The target was eL18, a protein of the large ribosomal subunit of Nanoarchaeum equitans. Its site paired a helical patch with a loop and strand near the C-terminus.

Target sequence: MVKPTGPTDVNVRKLIRQLEKTKRPIFKYIAELLSKPKRRKKHFVVNLWKIEKHSNDGDTIIVPGKVLGSGELTKDVKVVALSFSQTALEKLKDKAIYLENFVEQAKDKKLPNTKILI

Starting minibinder, 69 residues: HLSLLEKLKKKFKSYKKRVKEYKKNKEISIEDIKAEIMILAMKIKSKKDKKIARKIRREAEKELFEAQA

All structures and binding outcomes here were computed, not measured.

The binder's second helix made most of the starting interface. Its Asp32 formed a salt bridge with target Arg24 and a hydrogen bond to the backbone of target Ile26. Binder Ala35, Glu36, Met38, Ile39 and Met42 lay along the target helix from Pro25 to Glu32, while binder Ser29, Glu31 and Gln68 reached the loop and strand.

## Variant 1: M38W

Under M38W, the predicted interface became weaker. Binder Met38 had rested against target Tyr29, and with tryptophan there the binder could not be placed reliably. The rigid indole may have been harder to accommodate in this parent.

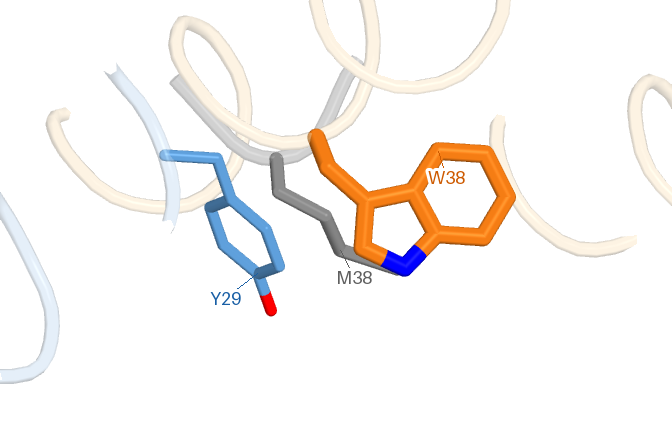
M38W beside target Tyr29, with the old side chain gray, the new one orange and the target blue. Dashes in these pictures mark polar contacts in a single prediction; the discussion ignores those that don't recur across predictions.

## Variant 2: D32W/A35M/E36W

I'd call D32W/A35M/E36W a heavy loser for predicted binding. The original residues had covered target Pro25, with binder Asp32 also pairing with target Arg24. No credible pose remained, perhaps because the salt bridge was removed just as three side chains grew.

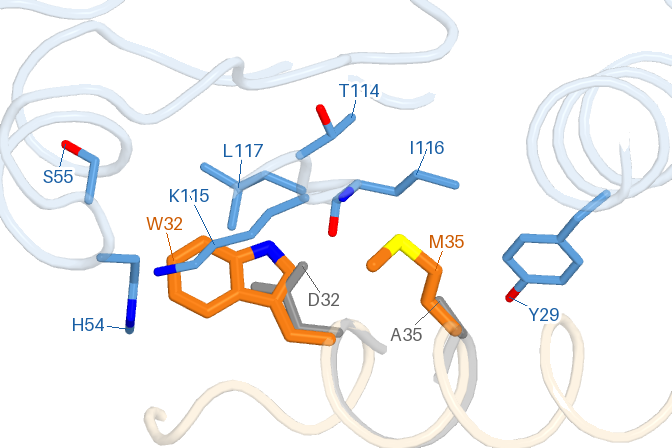
D32W and A35M, with the old binder overlaid on the new pose, near target Tyr29, His54 and Thr114 to Leu117.

## Variant 3: S29F/E31T/A35L

The way I saw it, S29F/E31T/A35L was a large loss for modelled binding. Binder Ser29 had hydrogen-bonded to the backbone of target Leu111, while Glu31 and Ala35 met target Ile26. Placement became uncertain, plausibly through loss of the serine hydroxyl or crowding by leucine.

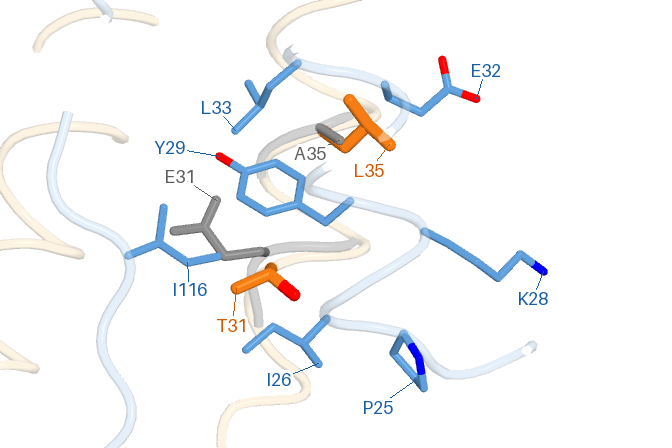
A35L and E31T, with the old binder overlaid on the new pose, near target Pro25, Ile26 and Tyr29.

## Variant 4: S14A/E27K/E31S

With S14A/E27K/E31S made, predicted recognition continued essentially unaltered. Binder Ser31 gave up glutamate's packing against target Thr114 and Lys115 but bonded to the Leu111 backbone. Binder Tyr22 also engaged target Pro112 and Asn113, so gains and losses may have cancelled.

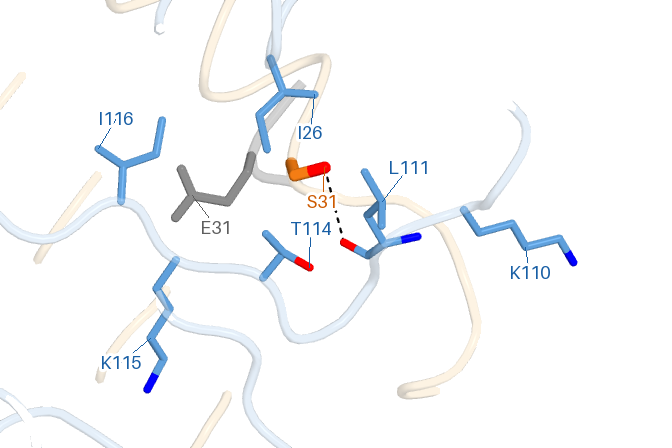
E31S among target Ile26, Leu111, Thr114 and Lys115.

## Variant 5: M38S/I39K/Q68V

The M38S/I39K/Q68V substitutions sharply reduced predicted affinity. Binder Met38 and Ile39 had covered target Tyr29, and Gln68 had met target Lys115. No dependable pose emerged, possibly because serine and lysine offered the aromatic ring a poorer hydrophobic surface.

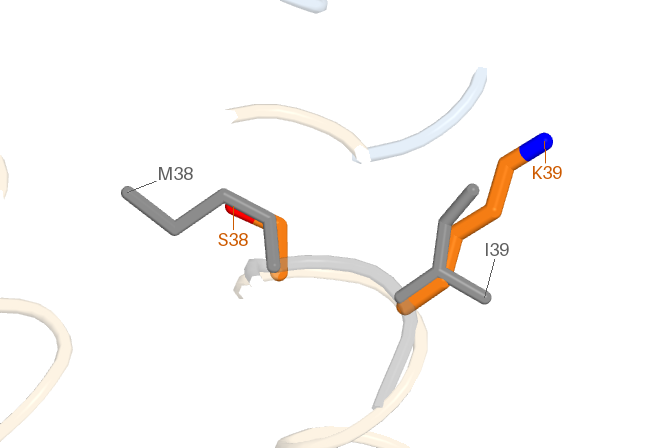
I39K and M38S, with the old binder overlaid on the new pose and no target residue near enough to draw.

## Variant 6: D32E

Under D32E, the modelled interface weakened. The binder's glutamate kept the salt bridge to target Arg24, the packing and the bond to the Ile26 backbone. The contacts did not explain the loss, though an extra methylene could have cost conformational entropy.

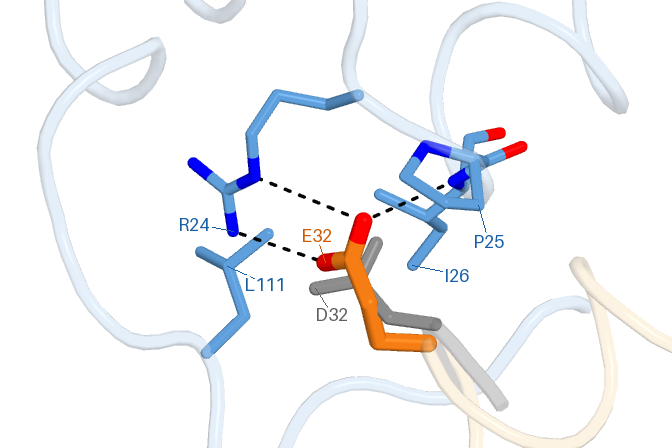
D32E with target Arg24, Pro25, Ile26 and Leu111.

## Variant 7: Y15F/E21K/E63L

I'd call Y15F/E21K/E63L neutral for predicted binding. These positions, in the binder's first and third helices, had no lasting target contact before or after. Elsewhere, binder Tyr22 gained a hydrogen bond to target Asn113, perhaps offset by binder lysines approaching target Lys36 and Arg39.

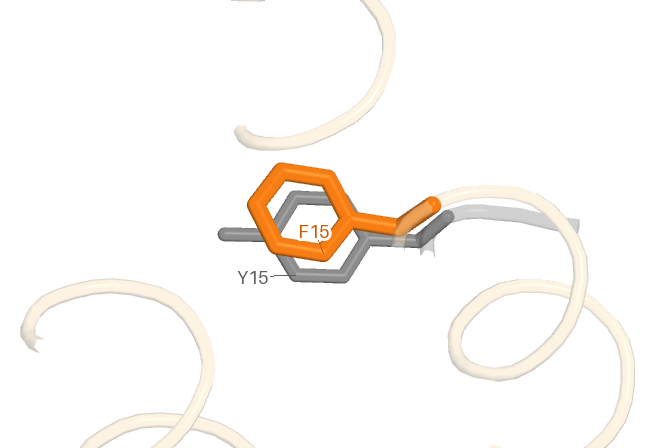
Y15F, with no target residue near enough to draw.

## Variant 8: K26W

As I read it, K26W was a loss for computed binding. Lys26, in the loop before the binder's second helix, had only grazed target Pro112, yet tryptophan left the pose uncertain. So faint a contact offered little explanation.

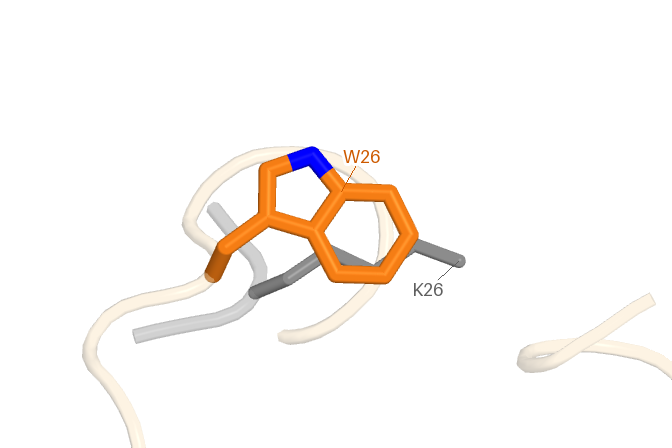
K26W, with the old binder overlaid on the new pose and no target residue in range.

## Variant 9: E21K/E31Q/E63L

Once E21K/E31Q/E63L was made, predicted recognition improved, and this variant replaced the starting design as parent. Binder Gln31 kept glutamate's packing against target Ile26 and Thr114, lost that against Lys115, and hydrogen-bonded to the Thr114 backbone. An amide can donate such a bond where a carboxylate cannot. Binder Lys21 and Leu63 made no stable contact, leaving Gln31 the likeliest contributor, although it was not tested alone.

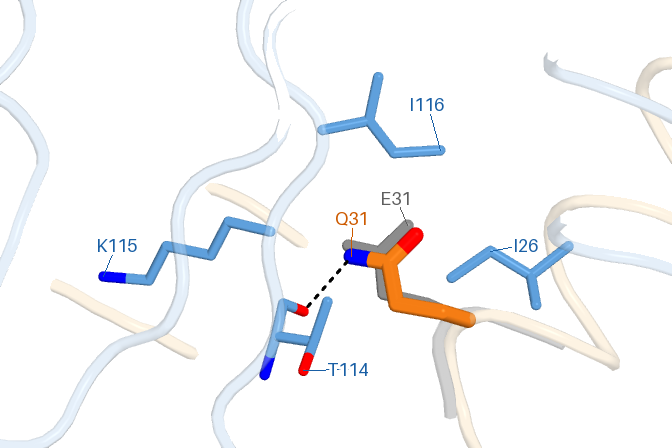
E31Q with target Ile26, Thr114, Lys115 and Ile116.

## Variant 10: Q31L

The Q31L substitution was neutral for predicted affinity and was not kept. Binder Leu31 lost the hydrogen bond and only brushed target Leu111 and Thr114. The pose moved, and a new backbone hydrogen bond from binder Glu27 to target Lys110 may have helped compensate.

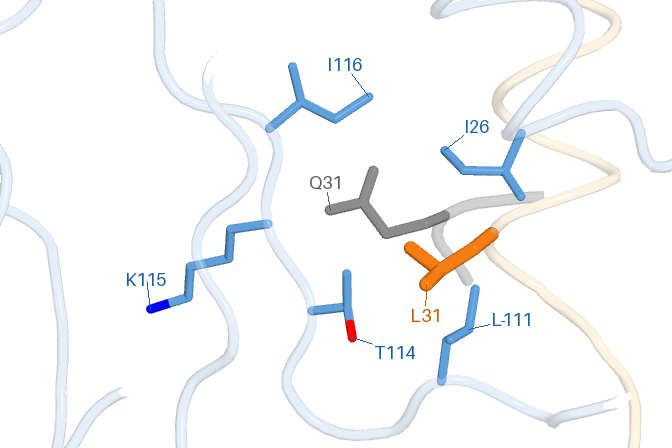
Q31L with target Ile26, Leu111 and Thr114 to Ile116.

## Variant 11: S14A/Q31L/K34Y

Under S14A/Q31L/K34Y, the predicted interface became much stronger, giving a new parent. In place of glutamine's hydrogen bond, binder Leu31 now nestled against target Ile26, Leu111 and Thr114, a largely nonpolar cluster. Neither binder position 14 nor 34 held a target contact before or after. Since Q31L alone had been neutral, the gain apparently needed one or both companions, perhaps to stabilize or position the helices.

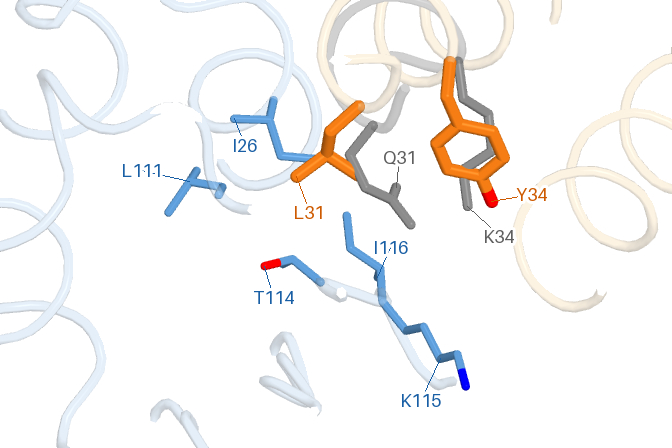
Q31L and K34Y with target Ile26, Leu111 and Thr114 to Ile116.

## Variant 12: E36M/M38W/I39Y

I'd call E36M/M38W/I39Y a loser by a wide margin for modelled binding. Binder Met36 stayed on target Pro25, Trp38 spread beyond target Tyr29 to Lys28 and Glu32, and binder Tyr39 exchanged Tyr29 for Pro25. As the pose moved, binder Asp32 lost its salt bridge and Leu31 left target Ile26, which probably outweighed the added packing.

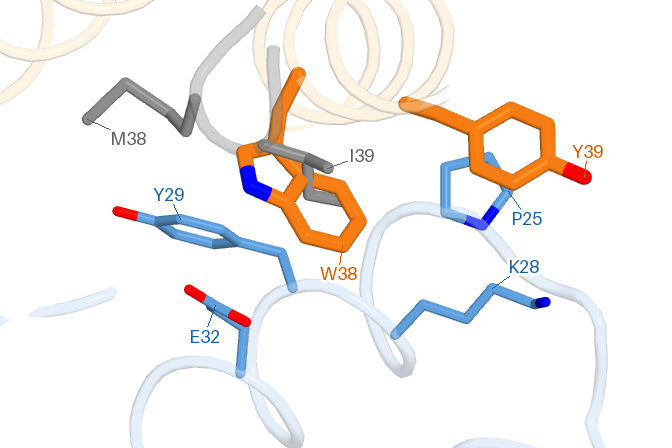
M38W and I39Y with target Pro25, Lys28, Tyr29 and Glu32.

## Variant 13: M38W

The way I saw it, M38W on this parent was a gain for predicted binding, and it was carried forward. Binder Trp38 kept methionine's contact with target Tyr29 and added target Glu32. In the adjusted pose, binder Tyr34 met Tyr29 as Ile39 and Met42 left it, and binder Lys26 bonded backbone to backbone with target Asn113. The same change had hurt the starting design, so its value seemed to depend on context, possibly Tyr34 one helical turn away.

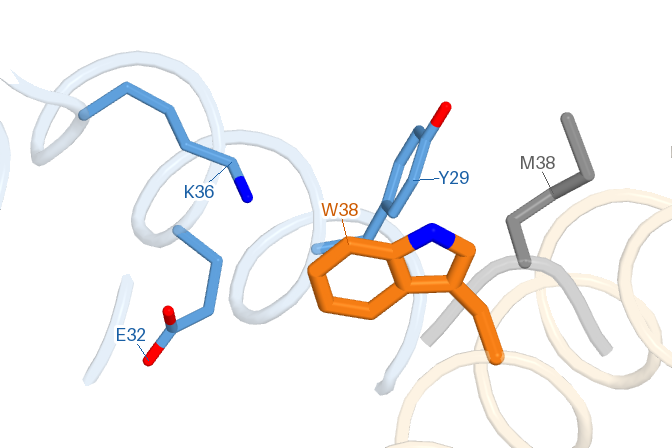
M38W with target Tyr29, Glu32 and Lys36.

## Variant 14: K26R/E27Y/Q68F

With K26R/E27Y/Q68F made, predicted recognition deteriorated badly. Binder Lys26 and Glu27 had adjoined target Asn113, and binder Gln68 had hydrogen-bonded to target Lys115 and Ile116. No trustworthy pose survived. Phenylalanine cannot reproduce glutamine's side-chain bond, though the loop changes may also have mattered.

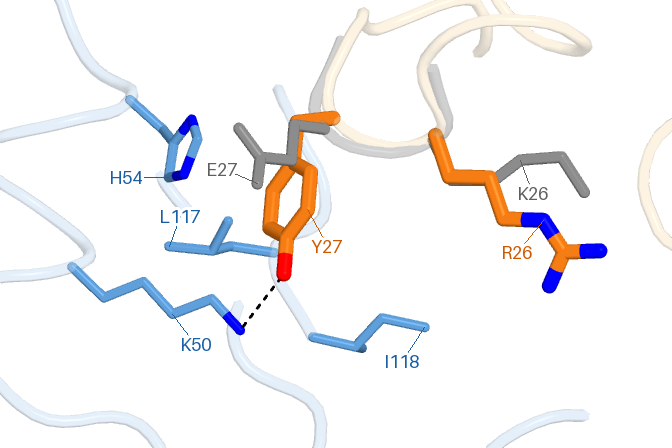
E27Y and K26R, with the old binder overlaid on the new pose, near target Lys50, His54, Leu117 and Ile118.

## Variant 15: K21R/E27K/L31S

The K21R/E27K/L31S substitutions greatly reduced expected affinity. Of the three binder residues, only Leu31 had been well engaged, against target Ile26, Thr114 and Ile116, and the variant had no convincing placement. Serine had been tolerated there in variant 4, so this parent may have relied more on nonpolar packing, or the accompanying changes may have contributed.

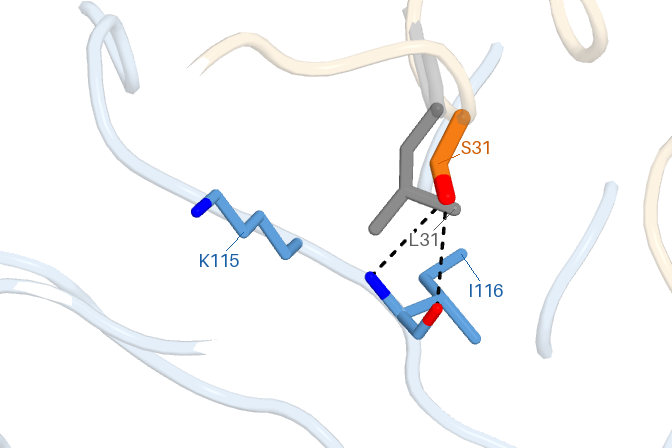
L31S, with the old binder overlaid on the new pose, near target Lys115 and Ile116.

## Variant 16: K26S/D32Y/E36W

Under K26S/D32Y/E36W, the computed interface became far weaker. Binder Lys26 had bonded to target Asn113, while Asp32 and Glu36 sat against target Pro25. As in variant 2, replacing both acids with aromatics accompanied an unresolved pose, plausibly because target Arg24 lost its partner.

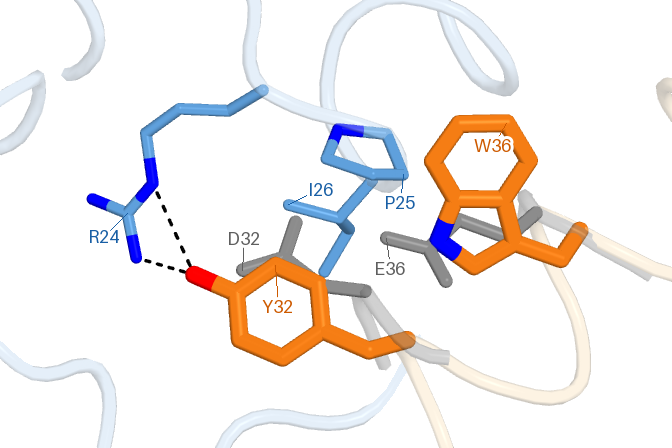
D32Y and E36W with target Arg24, Pro25 and Ile26.

## Variant 17: E59R

I'd call E59R neutral for predicted binding, and the parent stood. Neither side chain at this position in the binder's third helix engaged the target consistently, which probably explained why reversing the charge mattered little.

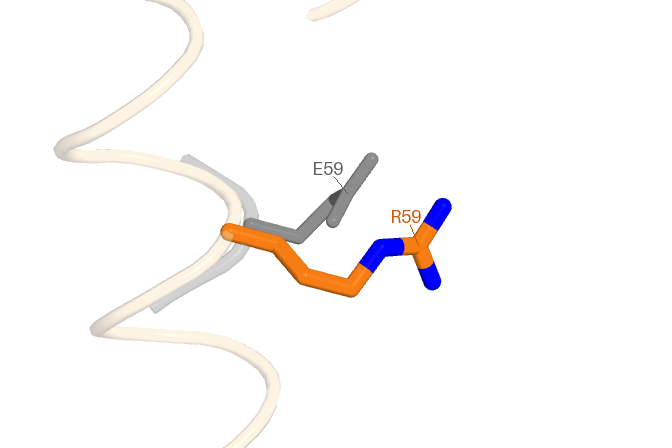
E59R, with no target residue near enough to draw.

## The best design and what the target favored

Variant 13 was the best overall, carrying S14A/E21K/E31L/K34Y/M38W/E63L, and was predicted to bind far better than the start, with a confidently modelled interface.

Final sequence: HLSLLEKLKKKFKAYKKRVKKYKKNKEISILDIYAEIWILAMKIKSKKDKKIARKIRREAEKLLFEAQA

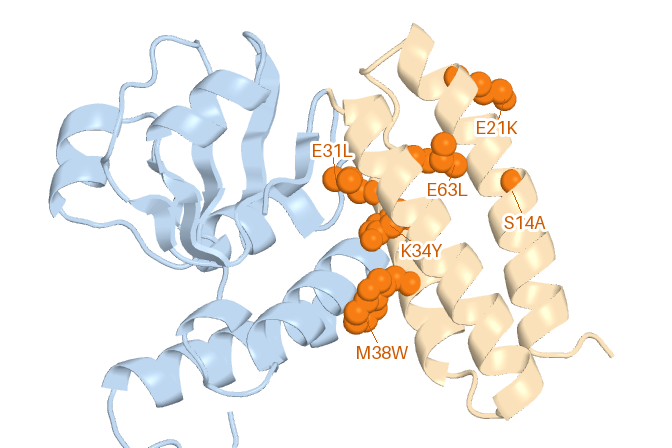
The final complex, with the target pale blue, the binder pale orange and side chains differing from the start as orange spheres.

The predictions favored a short acid at binder position 32, with aspartate serving both target Arg24 and the Ile26 backbone. Beside it, they favored leucine at binder position 31 against target Ile26, Thr114 and Ile116, though its advantage appeared only alongside S14A/K34Y. In that setting, binder Tyr34 and Trp38 gave target Tyr29 an aromatic surface, while binder Ala35 and Glu36 stayed against target Pro25. At the edges, the binder's Lys26 backbone and Gln68 supplied hydrogen bonds to the target's loop and strand, and its Ser29 and Phe65 touched target Leu111 and Ile118, respectively.

The predictions disfavored lengthening or replacing binder Asp32 and placing tryptophan at position 26. They also disfavored combinations that enlarged binder positions 35, 36 or 39, made 38 and 39 polar, or removed the Gln68 amide, although none of those changes was isolated. Added bulk was favored only where the Asp32 salt bridge survived.